# Binding a PqqD family protein with a nanobody

A glutamate on a β-strand is the most distinctive residue of this site on the target, a PqqD family protein from the TACK group of archaea. It offers a binder both a backbone to pair with and a charged side chain, and all three complementarity-determining regions (CDRs) of the starting nanobody meet it.

Target sequence: MSKEFYRRACLKAQVKCLVEYHLKESCHLEGNILRDENTNNEYEFSDEAAIVLSFIVDSWMTPQGVVDLLKEEFVIDNEAELLKEIERFFESLVNEGLVEKR

Starting nanobody sequence: QVQLQESGGGLVQAGGSLRLSCTTSGFTSSIWVISWFRQAPGEEREFVGAIQTSNGRTDYADSVKGRFTISRDNAKNTFYLQMNSLKTEDTAVYYCAALLFYGPYRRDDGSYDYWGQGTQVTVSS

The two are predicted to dock like this:
Amino acid sequence: MSKEFYRRACLKAQVKCLVEYHLKESCHLEGNILRDENTNNEYEFSDEAAIVLSFIVDSWMTPQGVVDLLKEEFVIDNEAELLKEIERFFESLVNEGLVEKR
Amino acid sequence: QVQLQESGGGLVQAGGSLRLSCTTSGFTSSIWVISWFRQAPGEEREFVGAIQTSNGRTDYADSVKGRFTISRDNAKNTFYLQMNSLKTEDTAVYYCAALLFYGPYRRDDGSYDYWGQGTQVTVSS
Repeated sequence: MSKEFYRRACLKAQVKCLVEYHLKESCHLEGNILRDENTNNEYEFSDEAAIVLSFIVDSWMTPQGVVDLLKEEFVIDNEAELLKEIERFFESLVNEGLVEKR
Repeated sequence: QVQLQESGGGLVQAGGSLRLSCTTSGFTSSIWVISWFRQAPGEEREFVGAIQTSNGRTDYADSVKGRFTISRDNAKNTFYLQMNSLKTEDTAVYYCAALLFYGPYRRDDGSYDYWGQGTQVTVSS
């Protein structure tokens, strides 16, 4: 997949597509519950959010990479909007100290 | 364009019942949780209860458990707070708030970005 195609898709969605995300090693996802062993806090997520999170438990992933994997299993009505939502989701978790980015 | 609107508030005698409604409109993403909060004059806003829209699972503050019930009208994007055995300490402005699918569920009001304007409930002795 060319860099220009990838770049155009990200600009359309207003997302930084080269940023990768990974769940912090101190955080553990069990079903819909994320536990942070550093704070002993637990976070309950929707089924949809838990699926998205599962892609970054063991792998560094871009939001576009997650969208690409979701497209293999699900019909996506508005890919650009989903990409934007996933980026916002991961950034919010970075701000919470649950996810790291590079 | 995203809107939550409460209705059904009013004056009721202690021991009575009242049903509040929260009507949702303009949401482009799925609402995962609808929560009710209340605020009495001079007090901080406090959690009342919540419903997860996908499975109907509910969560209630200890002060209302057994007296209040949250439910949903699937056909109309309307959520209800049925309040029974009302007490004077239940007097407050009641708000509904929405959490979209990608947010973590929490009881604190800081987790919610979408709020109704509130409806007054007054319980007289």

All structures and outcomes here are computed, from evaluation of a predicted binding interface, and none is measured. Residues are numbered sequentially along each chain, without an antibody numbering scheme.

The glutamate is target Glu44. In the starting design, binder Gln52 in CDR2 hydrogen-bonds to it, binder Tyr105 in CDR3 pairs with its backbone, and binder Trp32 in CDR1 lies across target Glu44, Phe45 and Ser46. Beside the strand, target helices present nonpolar residues such as Val52, Phe89 and Leu93 among the acidic Glu48, Glu85 and Glu96.

## CDR3 beside the helices

The first mutant changes binder phenylalanine 101 to tyrosine and is predicted to bind more weakly than the start. Phe101 rests against target Glu48 and hydrogen-bonds through its backbone to target Ser46. Tyrosine adds only a hydroxyl, yet the mutant cannot be placed reliably on the target, so no contacts explain the loss.

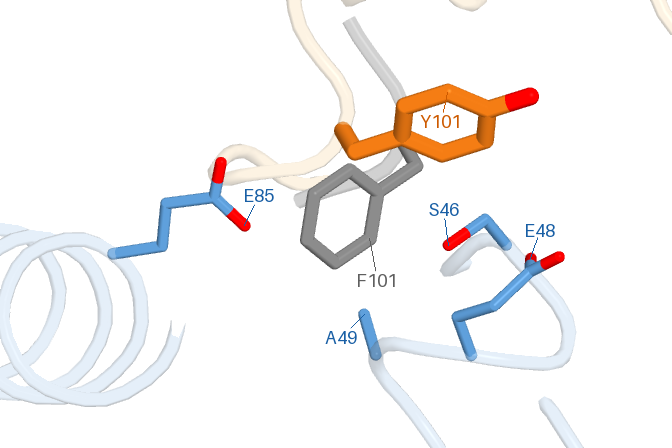
Binder phenylalanine 101 to tyrosine, with the old side chain in gray, the new one in orange, and target Ser46, Glu48, Ala49 and Glu85 in blue. The close-ups each come from a single predicted structure, whose polar contacts are dashed; some don't hold up in repeat predictions, and the text doesn't count them.

Changing binder glycine 103 to serine gives tighter predicted binding. The glycine only grazes target Glu44 and Phe45, the serine has no consistent partner, and binder Ser29 loses a hydrogen bond to target Glu85. The contacts do not account for the gain, though serine, being less flexible than glycine, may help hold the loop in shape. This mutant becomes the best design so far, on which further substitutions are made and against which they are judged.

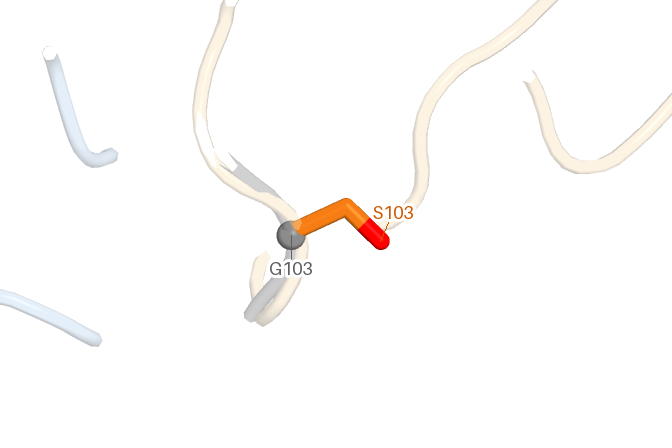
Binder glycine 103 to serine, with no target residue near enough to be drawn.

With binder tyrosine 102 changed to glutamate, the nanobody is predicted to bind more weakly. The tyrosine ring lies against target Phe89, whereas the mutant has no dependable bound arrangement. Glutamate removes an aromatic contact and brings negative charge to an acidic surface, and either could be the cost. Tyr102 stays.

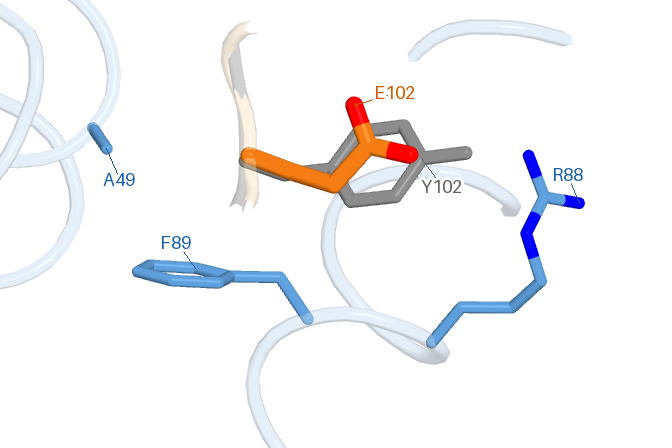
Binder tyrosine 102 to glutamate, with target Ala49, Arg88 and Phe89.

## CDR3 along the strand

The substitution of binder tyrosine 105 to glutamine is predicted to weaken binding greatly. Tyr105 makes a backbone-to-backbone hydrogen bond with target Glu44. Glutamine has the same backbone atoms, but the model no longer settles on a complex. This suggests that a side chain can matter even where the visible contact belongs to the main chain.

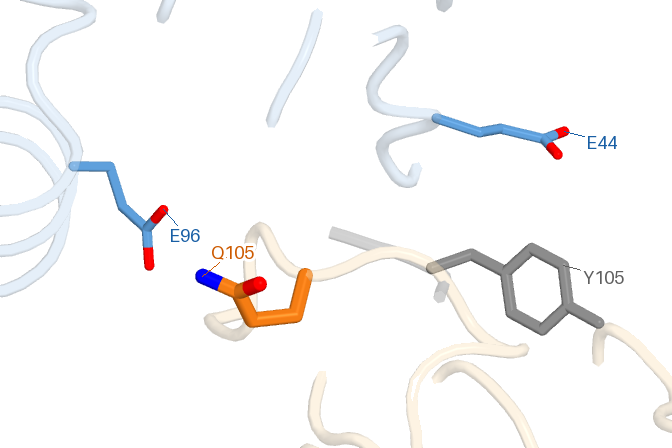
Binder tyrosine 105 to glutamine, laid onto the earlier design's pose, with target Glu44 and Glu96.

A more conservative mutant, binder tyrosine 105 to phenylalanine, is predicted to bind more weakly than the best design so far. Phenylalanine keeps the backbone hydrogen bond and even adds packing against target Glu44, so the contacts leave the loss unexplained. Since it costs less than glutamine, the ring probably supplies part of tyrosine's value and the hydroxyl another part. Tyr105 is retained.

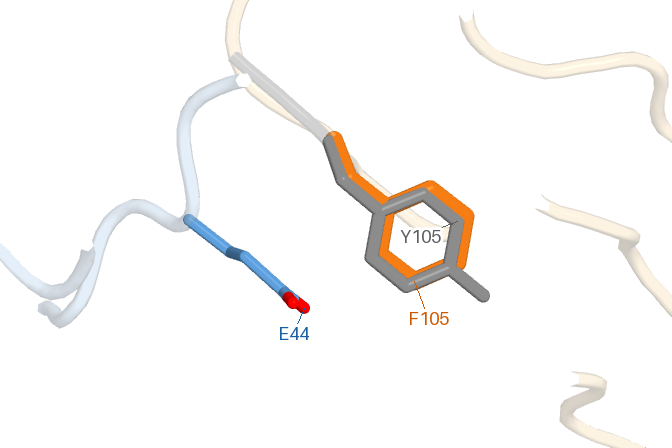
Binder tyrosine 105 to phenylalanine, beside target Glu44.

Changing binder proline 104 to isoleucine yields a mutant predicted to bind much more tightly. Proline touches target Tyr43 and Phe45. Isoleucine keeps both and reaches on to Leu93 and Glu96, spanning the gap from strand to helix. Its branched hydrocarbon side chain probably fills this largely nonpolar patch more completely.

Its neighbors adjust as well: binder Phe101 gains contact with target Ser46, and binder Tyr102 with target Glu48 and Val52, while binder Trp32 loses contact with target Glu44. Freeing the backbone from proline's ring may help the loop settle. Ile104 joins Ser103 in the best design so far.

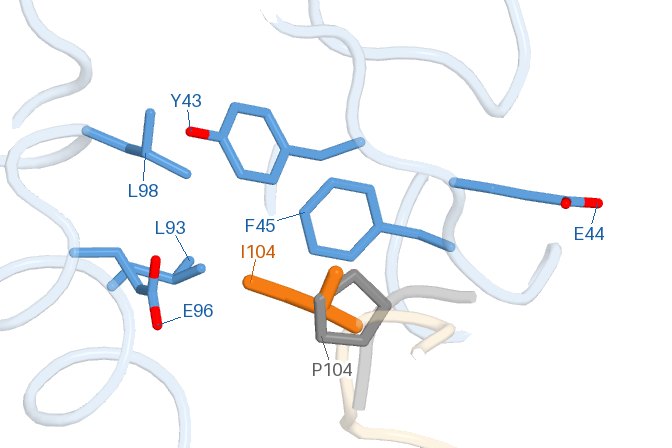
Binder proline 104 to isoleucine, among target Tyr43, Glu44, Phe45, Leu93, Glu96 and Leu98.

## Around target Glu44

In CDR2, the mutant taking binder arginine 57 to serine is predicted to bind much more weakly. In the best design so far, Arg57 forms a salt bridge with target Glu44. Serine is short and uncharged, so it cannot make that ion pair, which is a likely reason why the mutant's position on the target becomes uncertain.

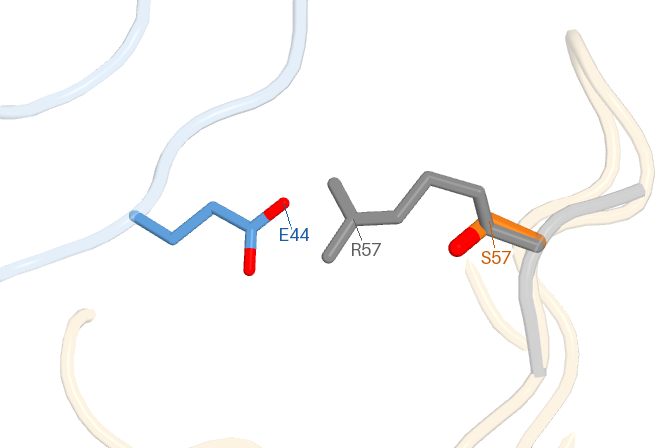
Binder arginine 57 to serine, superimposed on the earlier design's pose, with target Glu44.

Predicted binding falls steeply when binder tyrosine 105 is changed to histidine. The backbone hydrogen bond to target Glu44 survives, but the packing that Tyr105 now makes against that residue is gone, and the nanobody shifts. Binder Gln52 and Arg57 both let go of Glu44, and binder Ile104 leaves target Phe45. New contacts, from binder Ser29 to target Glu85 and Arg88 and from the backbone of binder Ser30 to Glu85, apparently do not compensate. The larger tyrosine ring may help keep the surrounding contacts aligned.

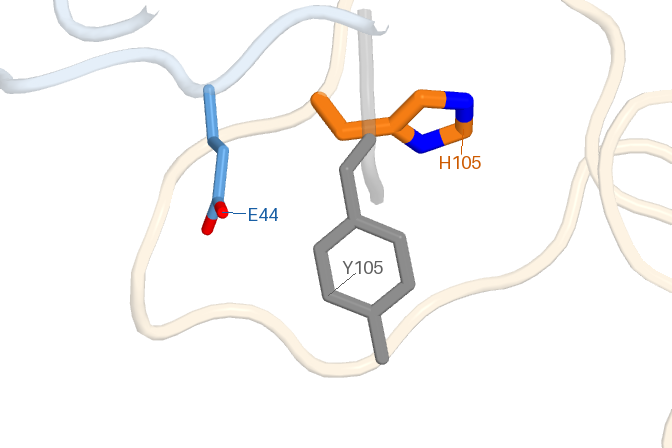
Binder tyrosine 105 to histidine, next to target Glu44.

The mutant carrying binder serine 103 to tyrosine is expected to bind far more weakly. Ser103 now sits just at the edge of contact with target Glu44, Phe45, Ser46 and Phe89. With tyrosine, no convincing complex emerges. A plausible reading is that this space accepts glycine or serine but has no room for an aromatic ring.

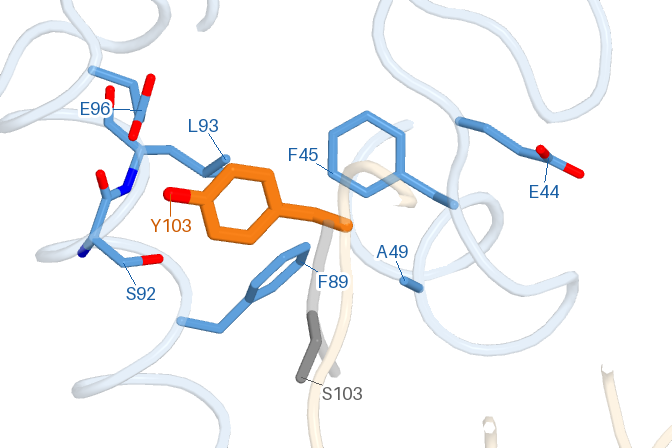
Binder serine 103 to tyrosine, laid onto the earlier design's pose, with target residues including Glu44, Phe45, Phe89 and Leu93.

A charge reversal, binder arginine 57 to glutamate, makes predicted binding much weaker. The salt bridge to target Glu44 disappears, and the new side chain finds no lasting contact, as expected if the carboxylates repel each other. Together with the serine mutant, this points to a need for a long, positive side chain here. None of the substitutions in this group is carried forward.

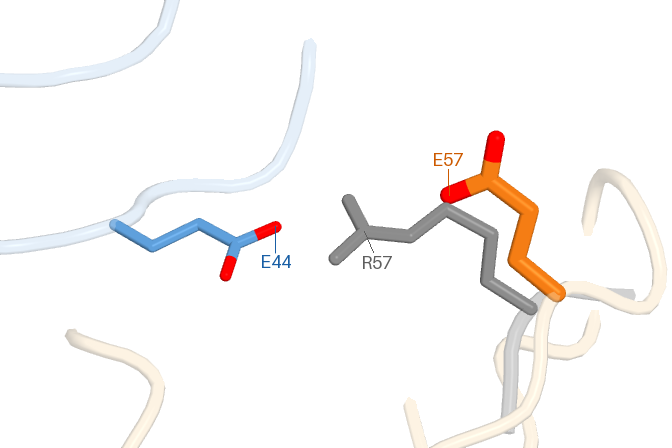
Binder arginine 57 to glutamate, with target Glu44.

## CDR3 across helices and strand

Changing binder phenylalanine 101 to lysine produces a nanobody predicted to bind more tightly. Lysine preserves the backbone hydrogen bond to target Ser46 and the packing against target Glu48, although it no longer packs against Ser46. Elsewhere, binder Trp32 regains target Glu44. A ring is evidently dispensable here. Lysine's methylene chain can provide packing, and its charge may suit the acidic surroundings, though no salt bridge is seen. Lys101 is added to the best design so far.

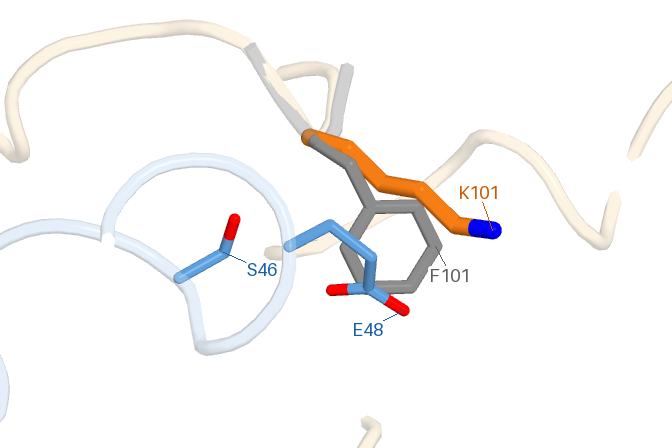
Binder phenylalanine 101 to lysine, with target Ser46 and Glu48.

With binder tyrosine 105 changed to arginine, the design is predicted to bind much more weakly. Arginine keeps the backbone pairing and makes its own salt bridge with target Glu44, but binder Gln52 and Arg57 lose their bonds to that residue. Binder Ile104 trades target Phe45 for Ser92, and binder Arg106 picks up target Asn41 and Tyr43. The losses match those of the histidine mutant, which supports the idea that tyrosine organizes its neighbors. A new salt bridge has to be weighed against what it displaces.

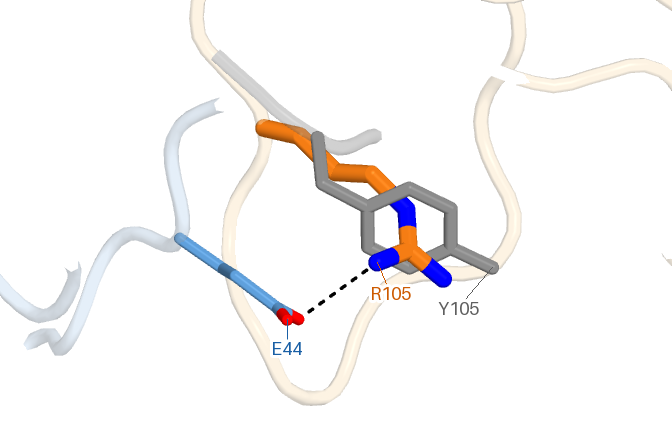
Binder tyrosine 105 to arginine, alongside target Glu44.

The substitution of binder tyrosine 102 to phenylalanine leaves predicted binding about the same. Either ring nestles among target Glu48, Ala49, Val52, Leu82, Glu85 and Phe89. The hydroxyl therefore seems to add little in this pocket between helices, in contrast to position 105. The best design so far keeps its tyrosine.

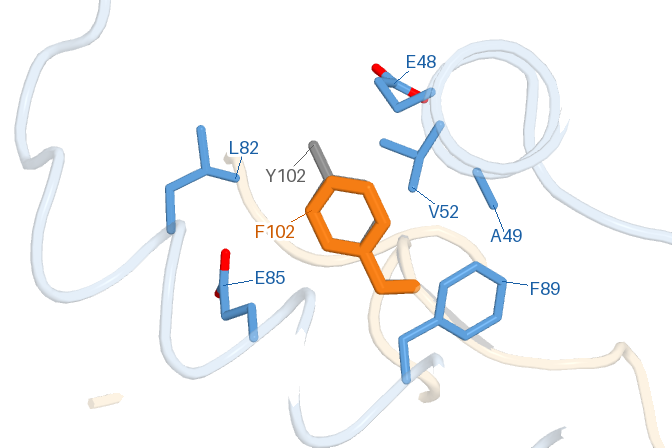
Binder tyrosine 102 to phenylalanine, among target Glu48, Ala49, Val52, Leu82, Glu85 and Phe89.

Binder tyrosine 102 to glutamate, now made alongside Ile104 and Lys101, is predicted to weaken binding severely. The ring's broad contact with the helices gives way to a complex that cannot be modelled with confidence. A carboxylate is probably ill suited to a nonpolar pocket flanked by target Glu48 and Glu85. The penalty is larger than it was earlier, perhaps because the ring now has more packing to lose.

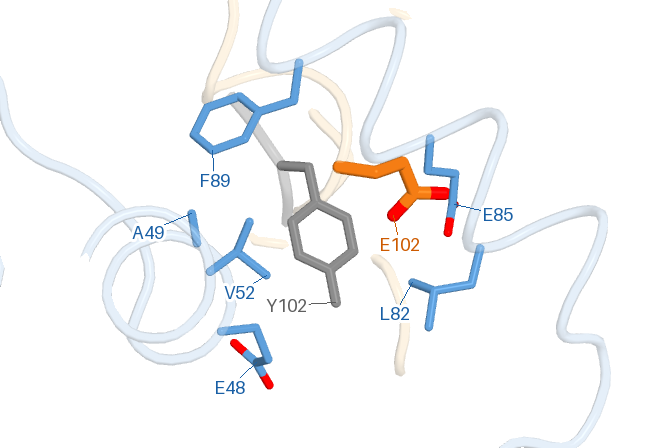
Binder tyrosine 102 to glutamate, overlaid on the earlier design's pose, with target Glu48, Ala49, Val52, Leu82, Glu85 and Phe89.

## The flanks of the site

In CDR1, the mutant changing binder tryptophan 32 to glycine is predicted to bind more weakly. The broad indole covers target Glu44, Phe45 and Ser46, while glycine, with no side chain, makes no stable contact. The lost packing is the simplest explanation.

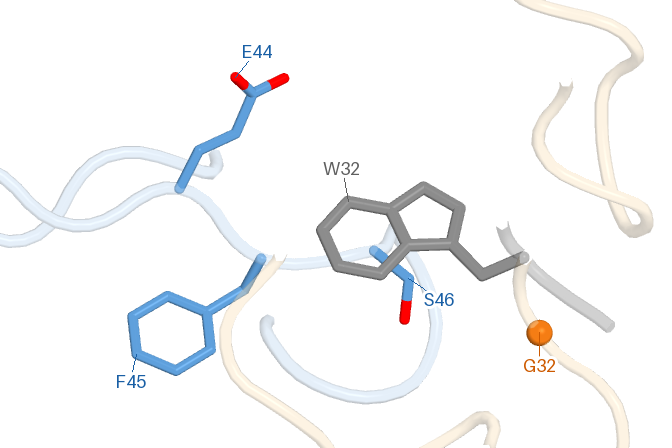
Binder tryptophan 32 to glycine, with target Glu44, Phe45 and Ser46.

Changing binder arginine 106 to tryptophan leads to far weaker predicted binding. Arg106 forms a salt bridge with target Glu96. Tryptophan instead lies against target Arg88 and Ser92, and the nanobody docks in a different way. The charge pair may thus help set the binder's orientation, a job that extra aromatic surface does not seem to do.

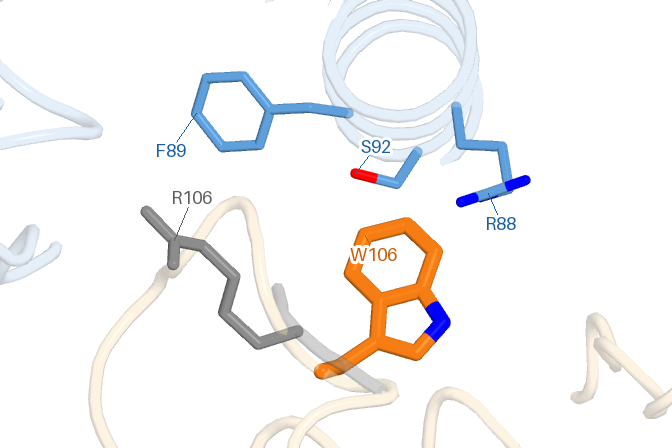
Binder arginine 106 to tryptophan, with the old binder laid onto the new pose near target Arg88, Phe89 and Ser92.

When binder tryptophan 32 is changed to aspartate, the mutant is predicted to bind much more weakly. The cover over target Glu44, Phe45 and Ser46 is removed, and no trustworthy placement remains. Aspartate fares worse than glycine, possibly because it also puts a negative charge near Glu44.

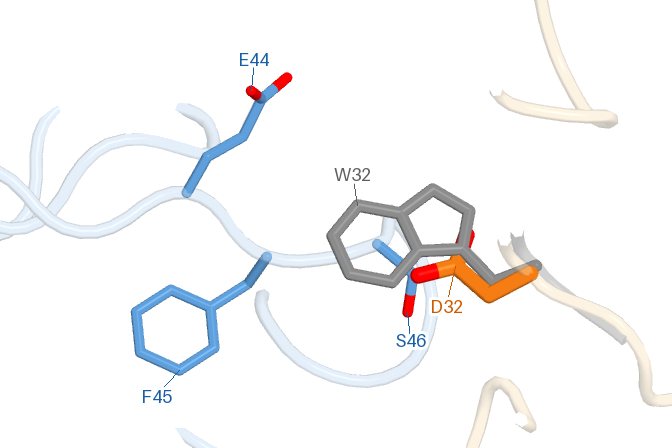
Binder tryptophan 32 to aspartate, placed on the earlier design's pose, with target Glu44, Phe45 and Ser46.

The mutant with binder glutamine 52 changed to lysine is predicted to bind about as tightly as the best design so far. A hydrogen bond to target Glu44 becomes a salt bridge, but binder Arg57 loses its own bridge to the same residue. One ion pair appears simply to replace another, and Gln52 stays.

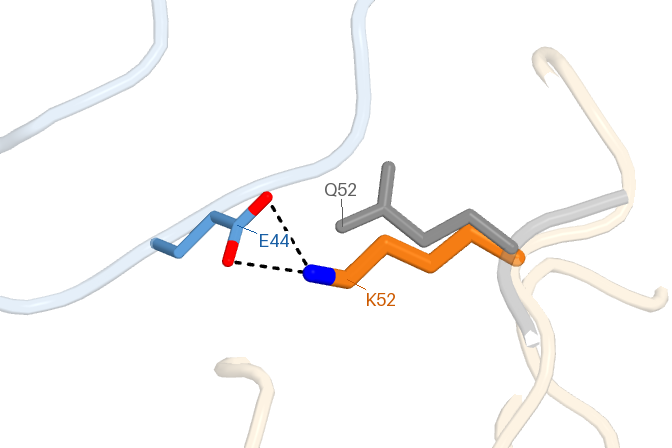
Binder glutamine 52 to lysine, beside target Glu44.

## The whole interface

The best design overall carries glycine 103 to serine, proline 104 to isoleucine and phenylalanine 101 to lysine, all in CDR3. It is predicted to bind much more tightly than the start, and its interface is modelled with confidence.

Final nanobody sequence: QVQLQESGGGLVQAGGSLRLSCTTSGFTSSIWVISWFRQAPGEEREFVGAIQTSNGRTDYADSVKGRFTISRDNAKNTFYLQMNSLKTEDTAVYYCAALLKYSIYRRDDGSYDYWGQGTQVTVSS

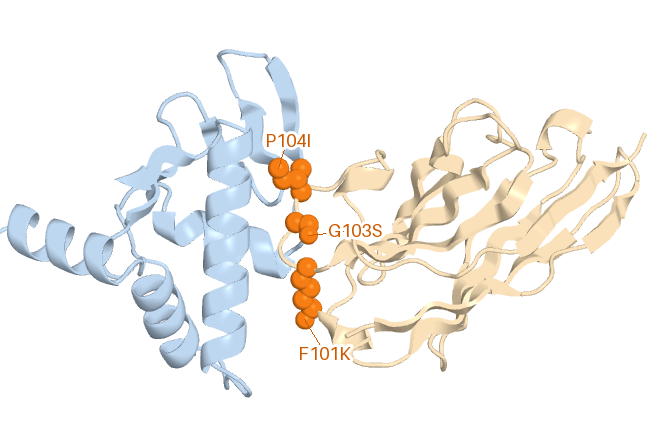
The final complex, with the target in pale blue, the binder in pale orange, and the side chains that differ from the start as orange spheres.

Along the strand, the predictions favor a binder that surrounds target Glu44. Binder Tyr105 pairs with its backbone, Trp32 covers it, Arg57 supplies a salt bridge and Gln52 adds a hydrogen bond, with lysine an equal alternative at 52. At 105, tyrosine outperforms every replacement tried, even phenylalanine.

Toward the helices, they favor an aromatic ring at binder position 102, with or without a hydroxyl, and a branched nonpolar isoleucine at 104 that reaches from target Phe45 to Leu93. Position 103 does best with a small serine, 101 with a lysine beside target Glu48, and 106 with an arginine paired to target Glu96.

The predictions disfavor acidic side chains at binder positions 32, 57 and 102, tyrosine at 101 or 103, tryptophan at 106, and cutting back the side chains at 32 or 57. Positive charge suits this acidic site only where it fits: an additional cation at target Glu44 displaces the existing partner and brings no predicted gain.